User: What surface does the binder cover on this target, the MlaB component of an ABC-type Mla transporter from Aureimonas?
Target sequence: MTSPAAHLVLDGSYDLSGLVVLREDLMRAAGETVDGVLHLDMGGVGAADVGFVQLLLSLDVSLAASGRRLTATASEAVRALFERCGAPLPAVS
Starting minibinder: MEERELSREEIERKVRRIKERLVKRLMEKFGVESEEEVIELVNGEGWIEANEVFNEVLDEAEEEGVSEYFYLLMIKKGIVPVNQFKDLQ

The two are predicted to dock like this:
């Protein structure tokens, strides 16, 4: 994996088995973040569940612990899910 | 709107029942008999299986008007995995 990981596009369905792949992709992108900020473009995410929320918030906490930041662009589906759970969506641009 | 109608005591009772339900269902799903074992599994190998239960209970919390407390419930009680990425370098 060689590209600077300042930006990751998420564009699939993230439930059940999709969450395993998502976790792997997030881990890789975070490990390769060049400038201390990782941006997730979630504008194309059409299906997500509580596991998606858990992974994003866990990532946010872990990046902050190492002085890095998570920012995001979110689809209507993702925004609605975070609102439904009462969970804070990482900084949205 | 419905949130405005619930008293603090009603919210606390509903949230407590939701937490008890979540833990009980996770114990049944994992075949374990303690909350501590559930927490270990949710934060480890069982996180995918736990997700099925989380989604069911979130739907029920929404029907009861307390889904907006779901995240805080899970974090404060340690049931939500907050360490999925602790291996980041």
């Amino acid at each position: 994996m060689t590209s600077p990981a300042a930006h990751l596009v998420l564009d699939g369905s993230y439930d059940l088995s999709g969450l395993v792949v998502l976790r792997e992709d997030l881990m890789r992108a975070a490990g390769e973040t060049v400038d201390g900020v990782l941006h997730l473009d979630m504008g194309g995410v059409g299906a997500a569940d509580v596991g998606f929320v858990q992974l994003l918030l866990s990532l946010d906490v872990s990046l902050a612990a190492s002085g890095r930041r998570l920012t995001a662009t979110a689809s209507e589906a993702v925004r609605a899910l975070f609102e439904r759970c009462g969970a804070p969506l990482p900084a949205v641009s | 709107m419905e949130e405005r109608e619930l008293s603090r005591e009603e919210i606390e009772r509903k949230v407590r029942r939701i937490k008890e339900r979540l833990v009980k269902r996770l114990m049944e799903k994992f075949g374990v008999e303690s909350e501590e074992e559930v927490i270990e599994l949710v934060n480890g190998e069982g996180w995918i299986e736990a997700n099925e239960v989380f989604n069911e209970v979130l739907d029920e919390a929404e029907e009861e008007g307390v889904s907006e407390y779901f995240y805080l419930l899970m974090i404060k009680k340690g049931i939500v995995p907050v360490n999925q990425f602790k291996d980041l370098q």

Model: It covers a largely helical face, with hydrophobic side chains such as the target's L19, M27, V50 and L55 among charged ones such as R23, D49 and R84. The binder meets it with its third and fourth helices and its tail loop. All structures and binding effects here are inferred by computation, not observed.

User: Take each design against the incumbent, the best so far. In the model, do the binder mutations N51→W and E68→D tighten or loosen the complex?

Model: They loosen the modelled complex. In helix 3, N51 hydrogen-bonds to the target's D49 and G51 backbone. Tryptophan trades those bonds for contact with target L16, L19 and G51, and may be too bulky here. Position 68 only grazes the target either way.

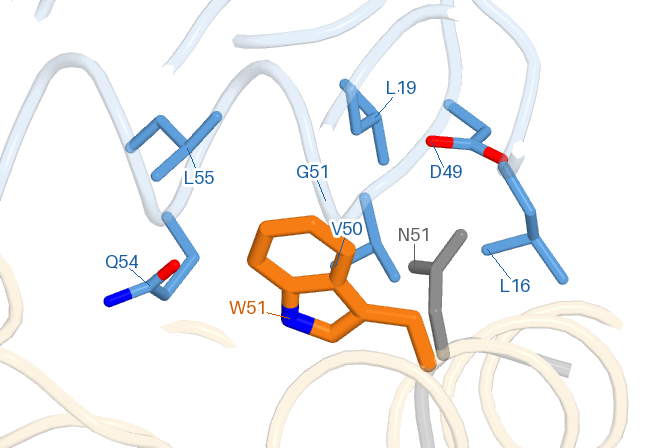
N51→W near target L16, L19 and D49, with the old side chain gray, the new one orange and target residues blue. The close-ups each come from a single predicted structure, whose polar contacts are dashed; only those that persist from model to model count as bonds in the text.

User: Do N51→L and V82→L reduce affinity?

Model: No, predicted affinity rises, and this design becomes the incumbent. L51 also gives up the hydrogen bonds, but nestles against target L16, V50 and G51. In the tail, L82 lies against target L57 and S58, where valine offered a backbone bond to S58. Either leucine could help by burying hydrophobic surface.

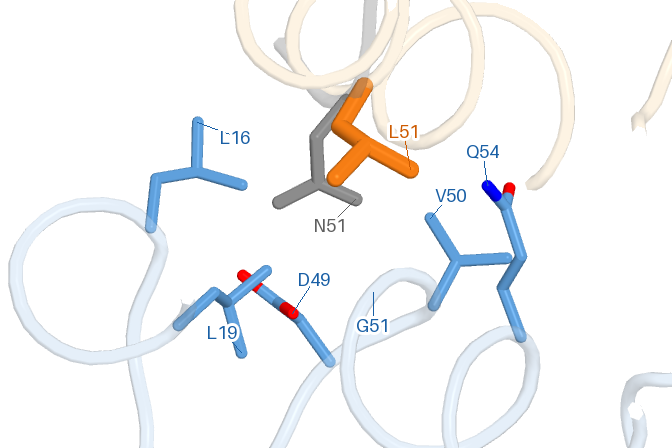
N51→L beside target L16, V50 and G51.

User: Do F85→L and K86→S hurt binding?

Model: Yes, they are predicted to hurt. The tail's F85 sits among target R23, L26, M27, L55, S58 and L59. Leucine loses R23 and L55, probably underfilling this pocket. Position 86 stays peripheral.

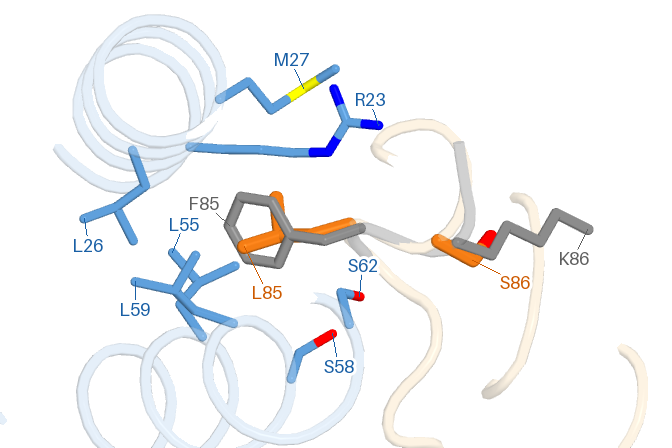
F85→L and K86→S, with target R23, M27, L55 and S62.

User: Is the design with I75→M and F85→Y an improvement?

Model: No, a predicted regression. M75 gains contact with target L57, while Y85 keeps the ring's contacts and bonds to the target's R23 backbone. The binder's Q89 loses target S62, but the contacts don't clearly explain the decline.

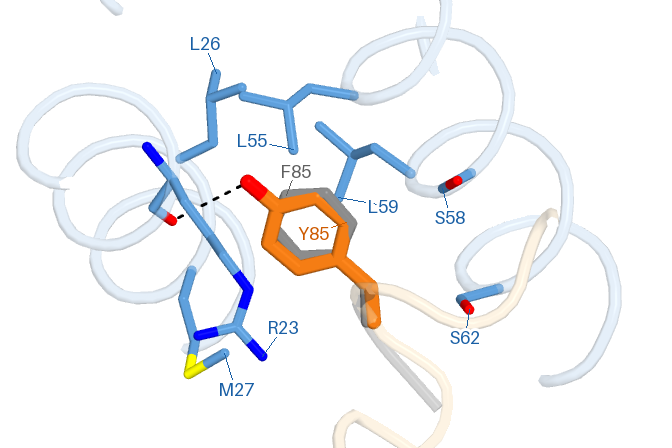
F85→Y among target R23, L26, M27 and L59.

User: Should a design with F85→L and L88→Y bind worse than the incumbent?

Model: Yes, it is expected to bind worse. L85 again loses target R23. Tyrosine at tail position 88 keeps target M27 but gives up A30 and a backbone bond to R68, so both sites may fit less well.

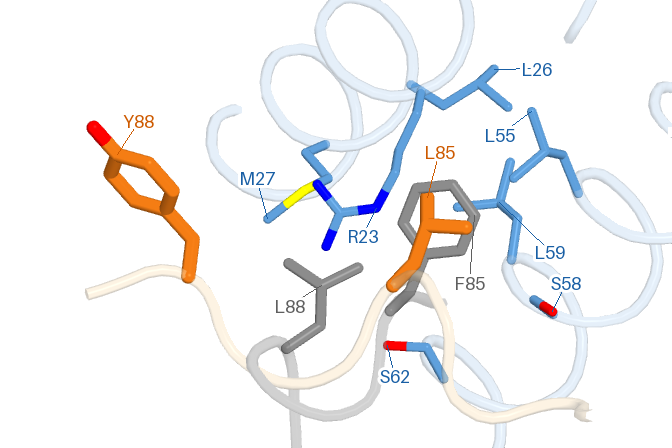
F85→L and L88→Y, with target R23, M27 and L59.

User: Do L82→M and L88→A tighten or loosen the complex?

Model: They loosen it in the model. M82 still reaches target L57, but A88 hardly meets target M27, A30 or R68. Alanine is probably too short to cover that patch.

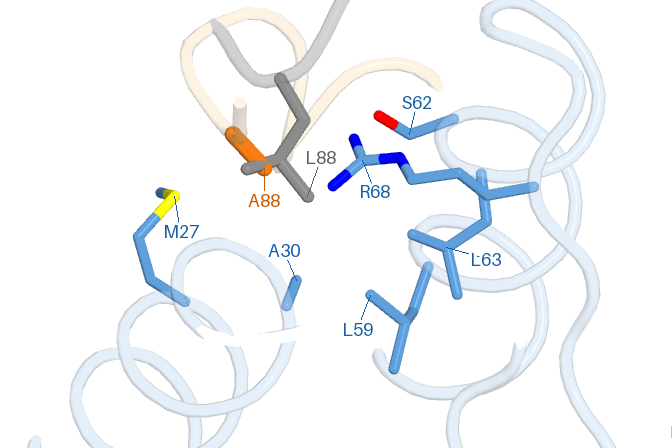
L88→A near target M27, A30 and R68.

User: Do E62→D and L82→V lower affinity?

Model: Yes, computed affinity falls. D62, in helix 3, preserves the salt bridge to target R84, whereas V82 loses target L57. The shorter hydrophobic side chain is the likelier cause.

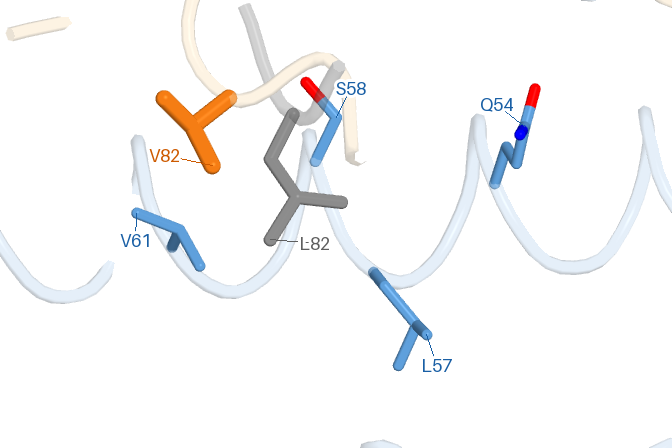
L82→V beside target L57 and S58.

User: Do E33→S and L72→Q harm binding?

Model: No, they are predicted to help, and both pass into the new incumbent. In helix 4, L72 rests on target G86, whereas glutamine hydrogen-bonds to the backbone of target C85 and G86. Exposed backbone plausibly suits a polar partner. Loop position 33 makes no lasting contact, though an indirect contribution remains possible.

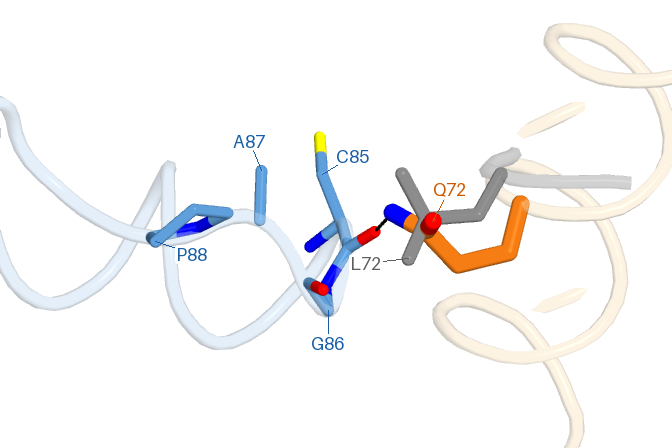
L72→Q beside target C85 and G86.

User: Do E52→I and N83→L improve on that?

Model: No, the prediction is a large regression. I52, in helix 3, keeps target L16, and the tail's L83 keeps a backbone bond to target S58 while adding R23. However, the binder's N55 loses target D49 and its L51 loses L16, suggesting that helix 3 shifts.

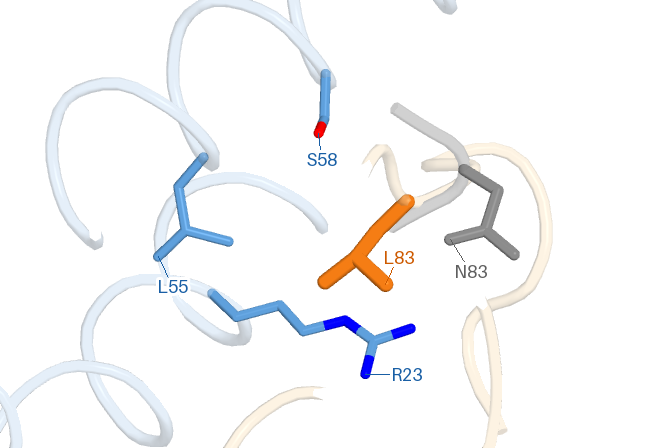
N83→L near target R23, L55 and S58.

User: Should F54→Y with S67→W bind worse?

Model: Yes, far worse in the prediction. Y54, in helix 3, loses phenylalanine's close contact with target V50. W67, in helix 4, leans on target R84 but forfeits serine's bond to its backbone, and the binder's D59 loses its salt bridge there. Added bulk may disrupt both sites.

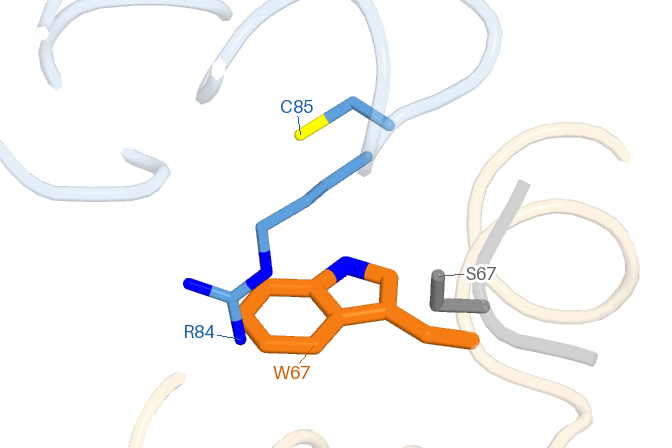
S67→W beside target R84 and C85.

User: Do P81→E and F85→Q make the complex tighter or looser?

Model: The modelled complex is looser. The tail's P81 rests on target Q54, while glutamate finds no stable partner. Q85 hydrogen-bonds to target R23 but abandons L26, M27, L55 and L59, probably a poor exchange in a hydrophobic pocket.

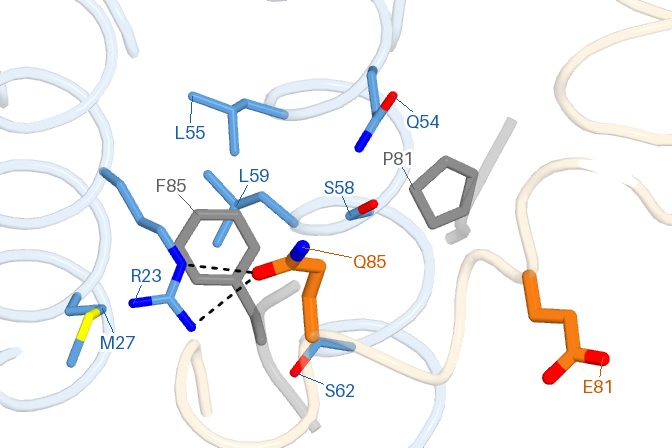
F85→Q and P81→E, with target R23, M27, Q54 and L55.

User: Do L51→N and Q84→P reduce affinity?

Model: Yes, predicted affinity drops sharply. N51 regains its hydrogen bonds but loses target L16 and V50. In the tail, Q84 bonds to target Q54 through its side chain and to R23 and S58 through its backbone. Proline, lacking both the amide side chain and a backbone NH, keeps only the bond to R23. Either mutation could be costly.

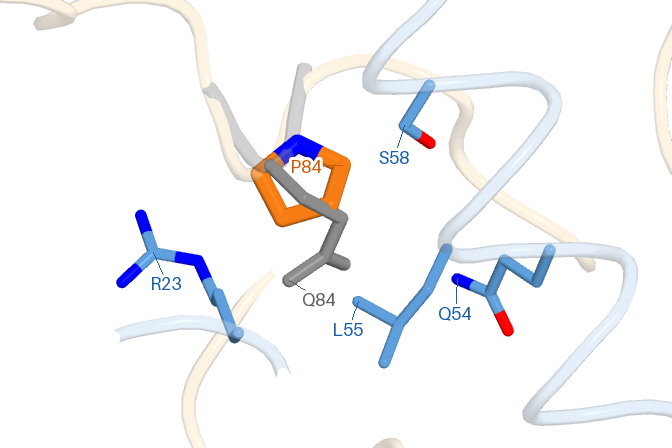
Q84→P among target R23, Q54, L55 and S58.

User: Do E68→P and Q84→L hurt binding?

Model: Yes, badly, according to the model. P68 loses helix 4's backbone bond to target R84. L84 still lies against target L55 and S58, but no longer bonds to Q54 or S58. Lost hydrogen bonding at either site may be responsible.

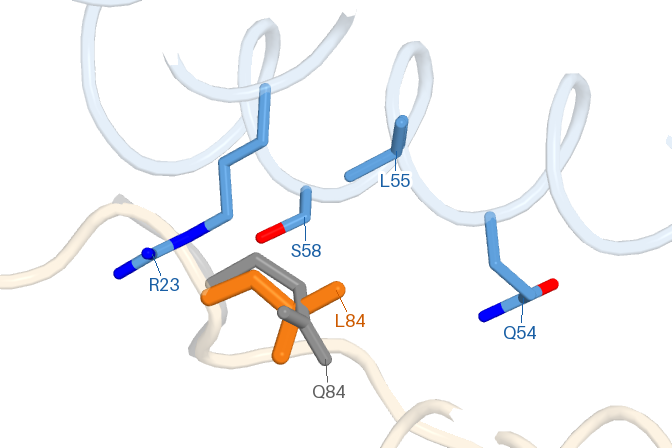
Q84→L beside target Q54, L55 and S58.

User: Is W47→I with P81→S an improvement?

Model: No, it is a computed step backward. In helix 3, W47 spans target L19, R23 and L55, which isoleucine seems too small to reach, and the binder's neighboring I48 loses its hold too. S81 swaps proline's contact with target Q54 for a backbone bond.

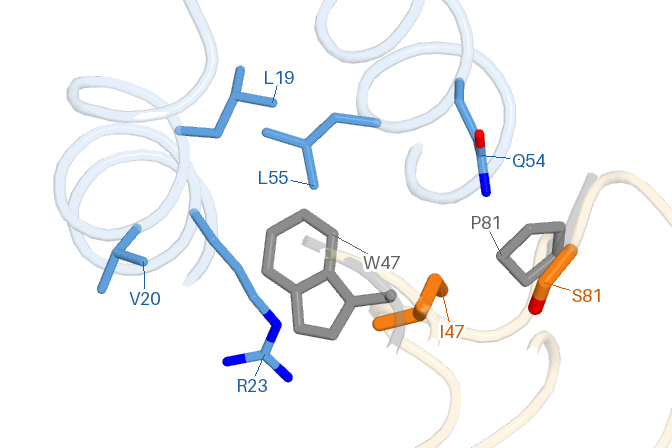
W47→I and P81→S, with target L19, R23, Q54 and L55.

User: Should E68→S with Y71→F bind worse than the incumbent?

Model: No, it is expected to bind about the same, so the incumbent stays. S68 keeps the backbone bond to target R84. F71, in helix 4, covers target V50, V53 and C85 as tyrosine does, suggesting that the hydroxyl is dispensable.

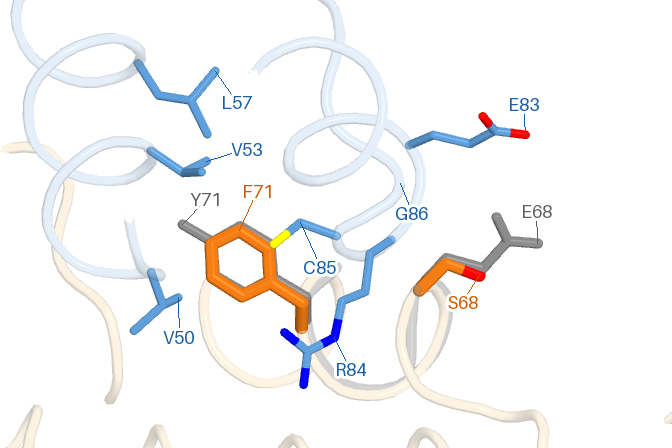
Y71→F and E68→S, with target V50, V53, R84 and C85.

User: Do N55→Q and L82→F tighten or loosen the complex?

Model: They are predicted to loosen it. F82 adds contact with target V61, but Q55, in helix 3, loses target D49 while keeping its bond to the V50 backbone. The longer amide may fit poorly, and the binder's L51 also slips off target L16 and V50.

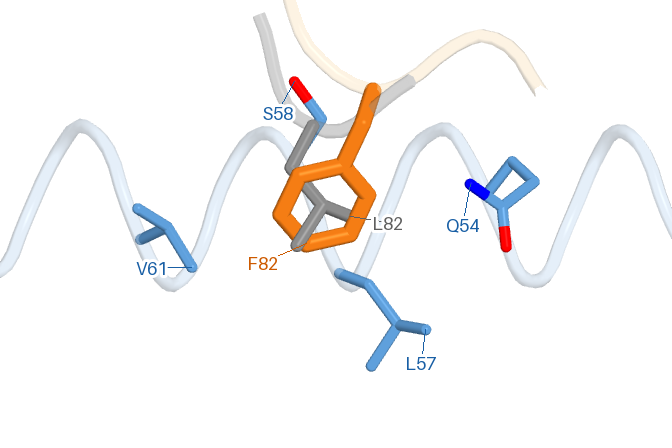
L82→F near target L57, S58 and V61.

User: Do L58→M and D87→E reduce affinity?

Model: No, modelled affinity increases, making this the incumbent. In helix 3, M58 retains target V50 and R84 and adds C85. In the tail, E87 forms a salt bridge with target R23, where aspartate has no steady contact. Extra reach may help at either position.

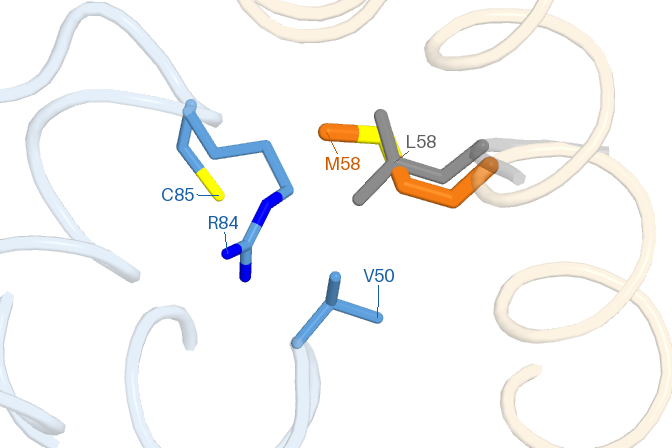
L58→M beside target V50, R84 and C85.

User: Do E62→D and Y71→F hurt binding?

Model: No, predicted binding is essentially unchanged, and the incumbent stands. D62 keeps the salt bridge to target R84, and F71 keeps target V50, V53 and C85. This supports blaming valine for the earlier decline with E62→D and L82→V.

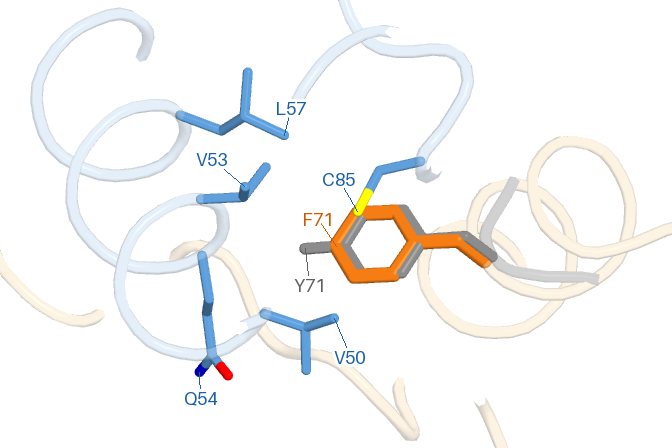
Y71→F beside target V50, V53 and C85.

User: Do Y71→A and Q84→I represent an improvement?

Model: No, a large predicted regression. Without the ring, A71 loses target V50 and V53, retaining only C85. I84 keeps backbone bonding but cannot make glutamine's bond to target Q54. Both losses may matter.

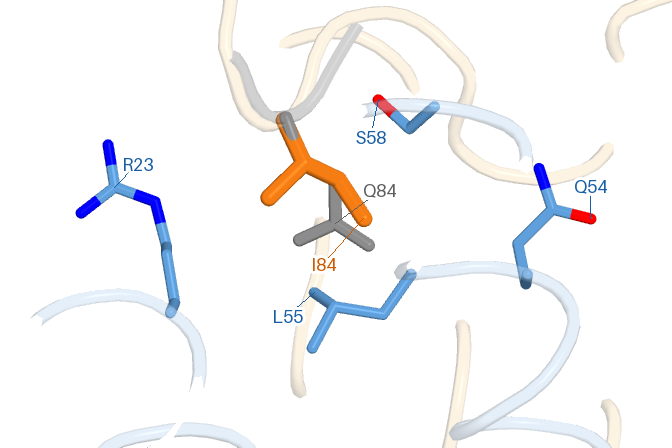
Q84→I among target R23, Q54, L55 and S58.

User: Which design is best overall?

Model: The one carrying E33→S, N51→L, L58→M, L72→Q, V82→L and D87→E. It is predicted to bind far better than the start, with a confidently modelled interface.
Its sequence: MEERELSREEIERKVRRIKERLVKRLMEKFGVSSEEEVIELVNGEGWIEALEVFNEVMDEAEEEGVSEYFYQLMIKKGIVPLNQFKELQ

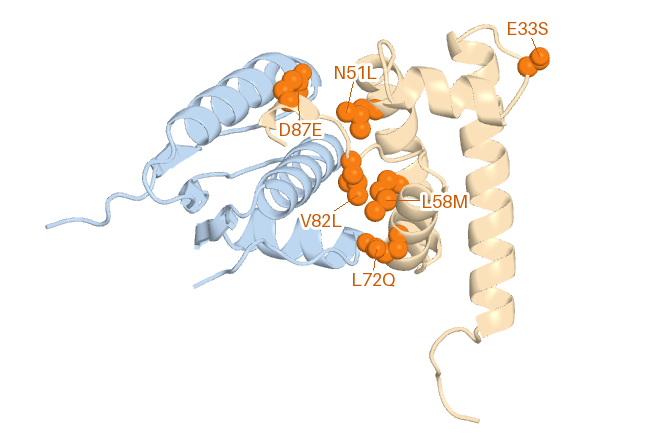
The final complex, with the target pale blue, the binder pale orange and side chains that differ from the start as orange spheres.

User: What does this target want from a binder?

Model: The mutations come in pairs, so individual roles are inferences. The predictions favor hydrophobic cover from the binder's helices: W47 over target L19 and L55, L51 by L16 and V50, F54 on V50, M58 reaching C85, and tyrosine or phenylalanine at 71 over V50 and V53. In the tail, they favor L82 against target L57, F85 in the pocket lined by L26, M27, L55 and L59, and L88 over M27 and A30.

They also favor well-placed polar groups: the binder's N55 at target D49, its S67 and Q72 along the target backbone from R84 to G86, and its Q84 at target Q54. Acidic side chains suit the target's arginines, with either acid at binder position 62 for R84 and glutamate at 87 for R23.

The predictions argue against shrinking the binder's hydrophobic anchors, putting tryptophan at 51 or 67 or proline at 68, and replacing its Q84 or F85. An added contact is no guarantee of a predicted gain, especially when neighbors lose theirs.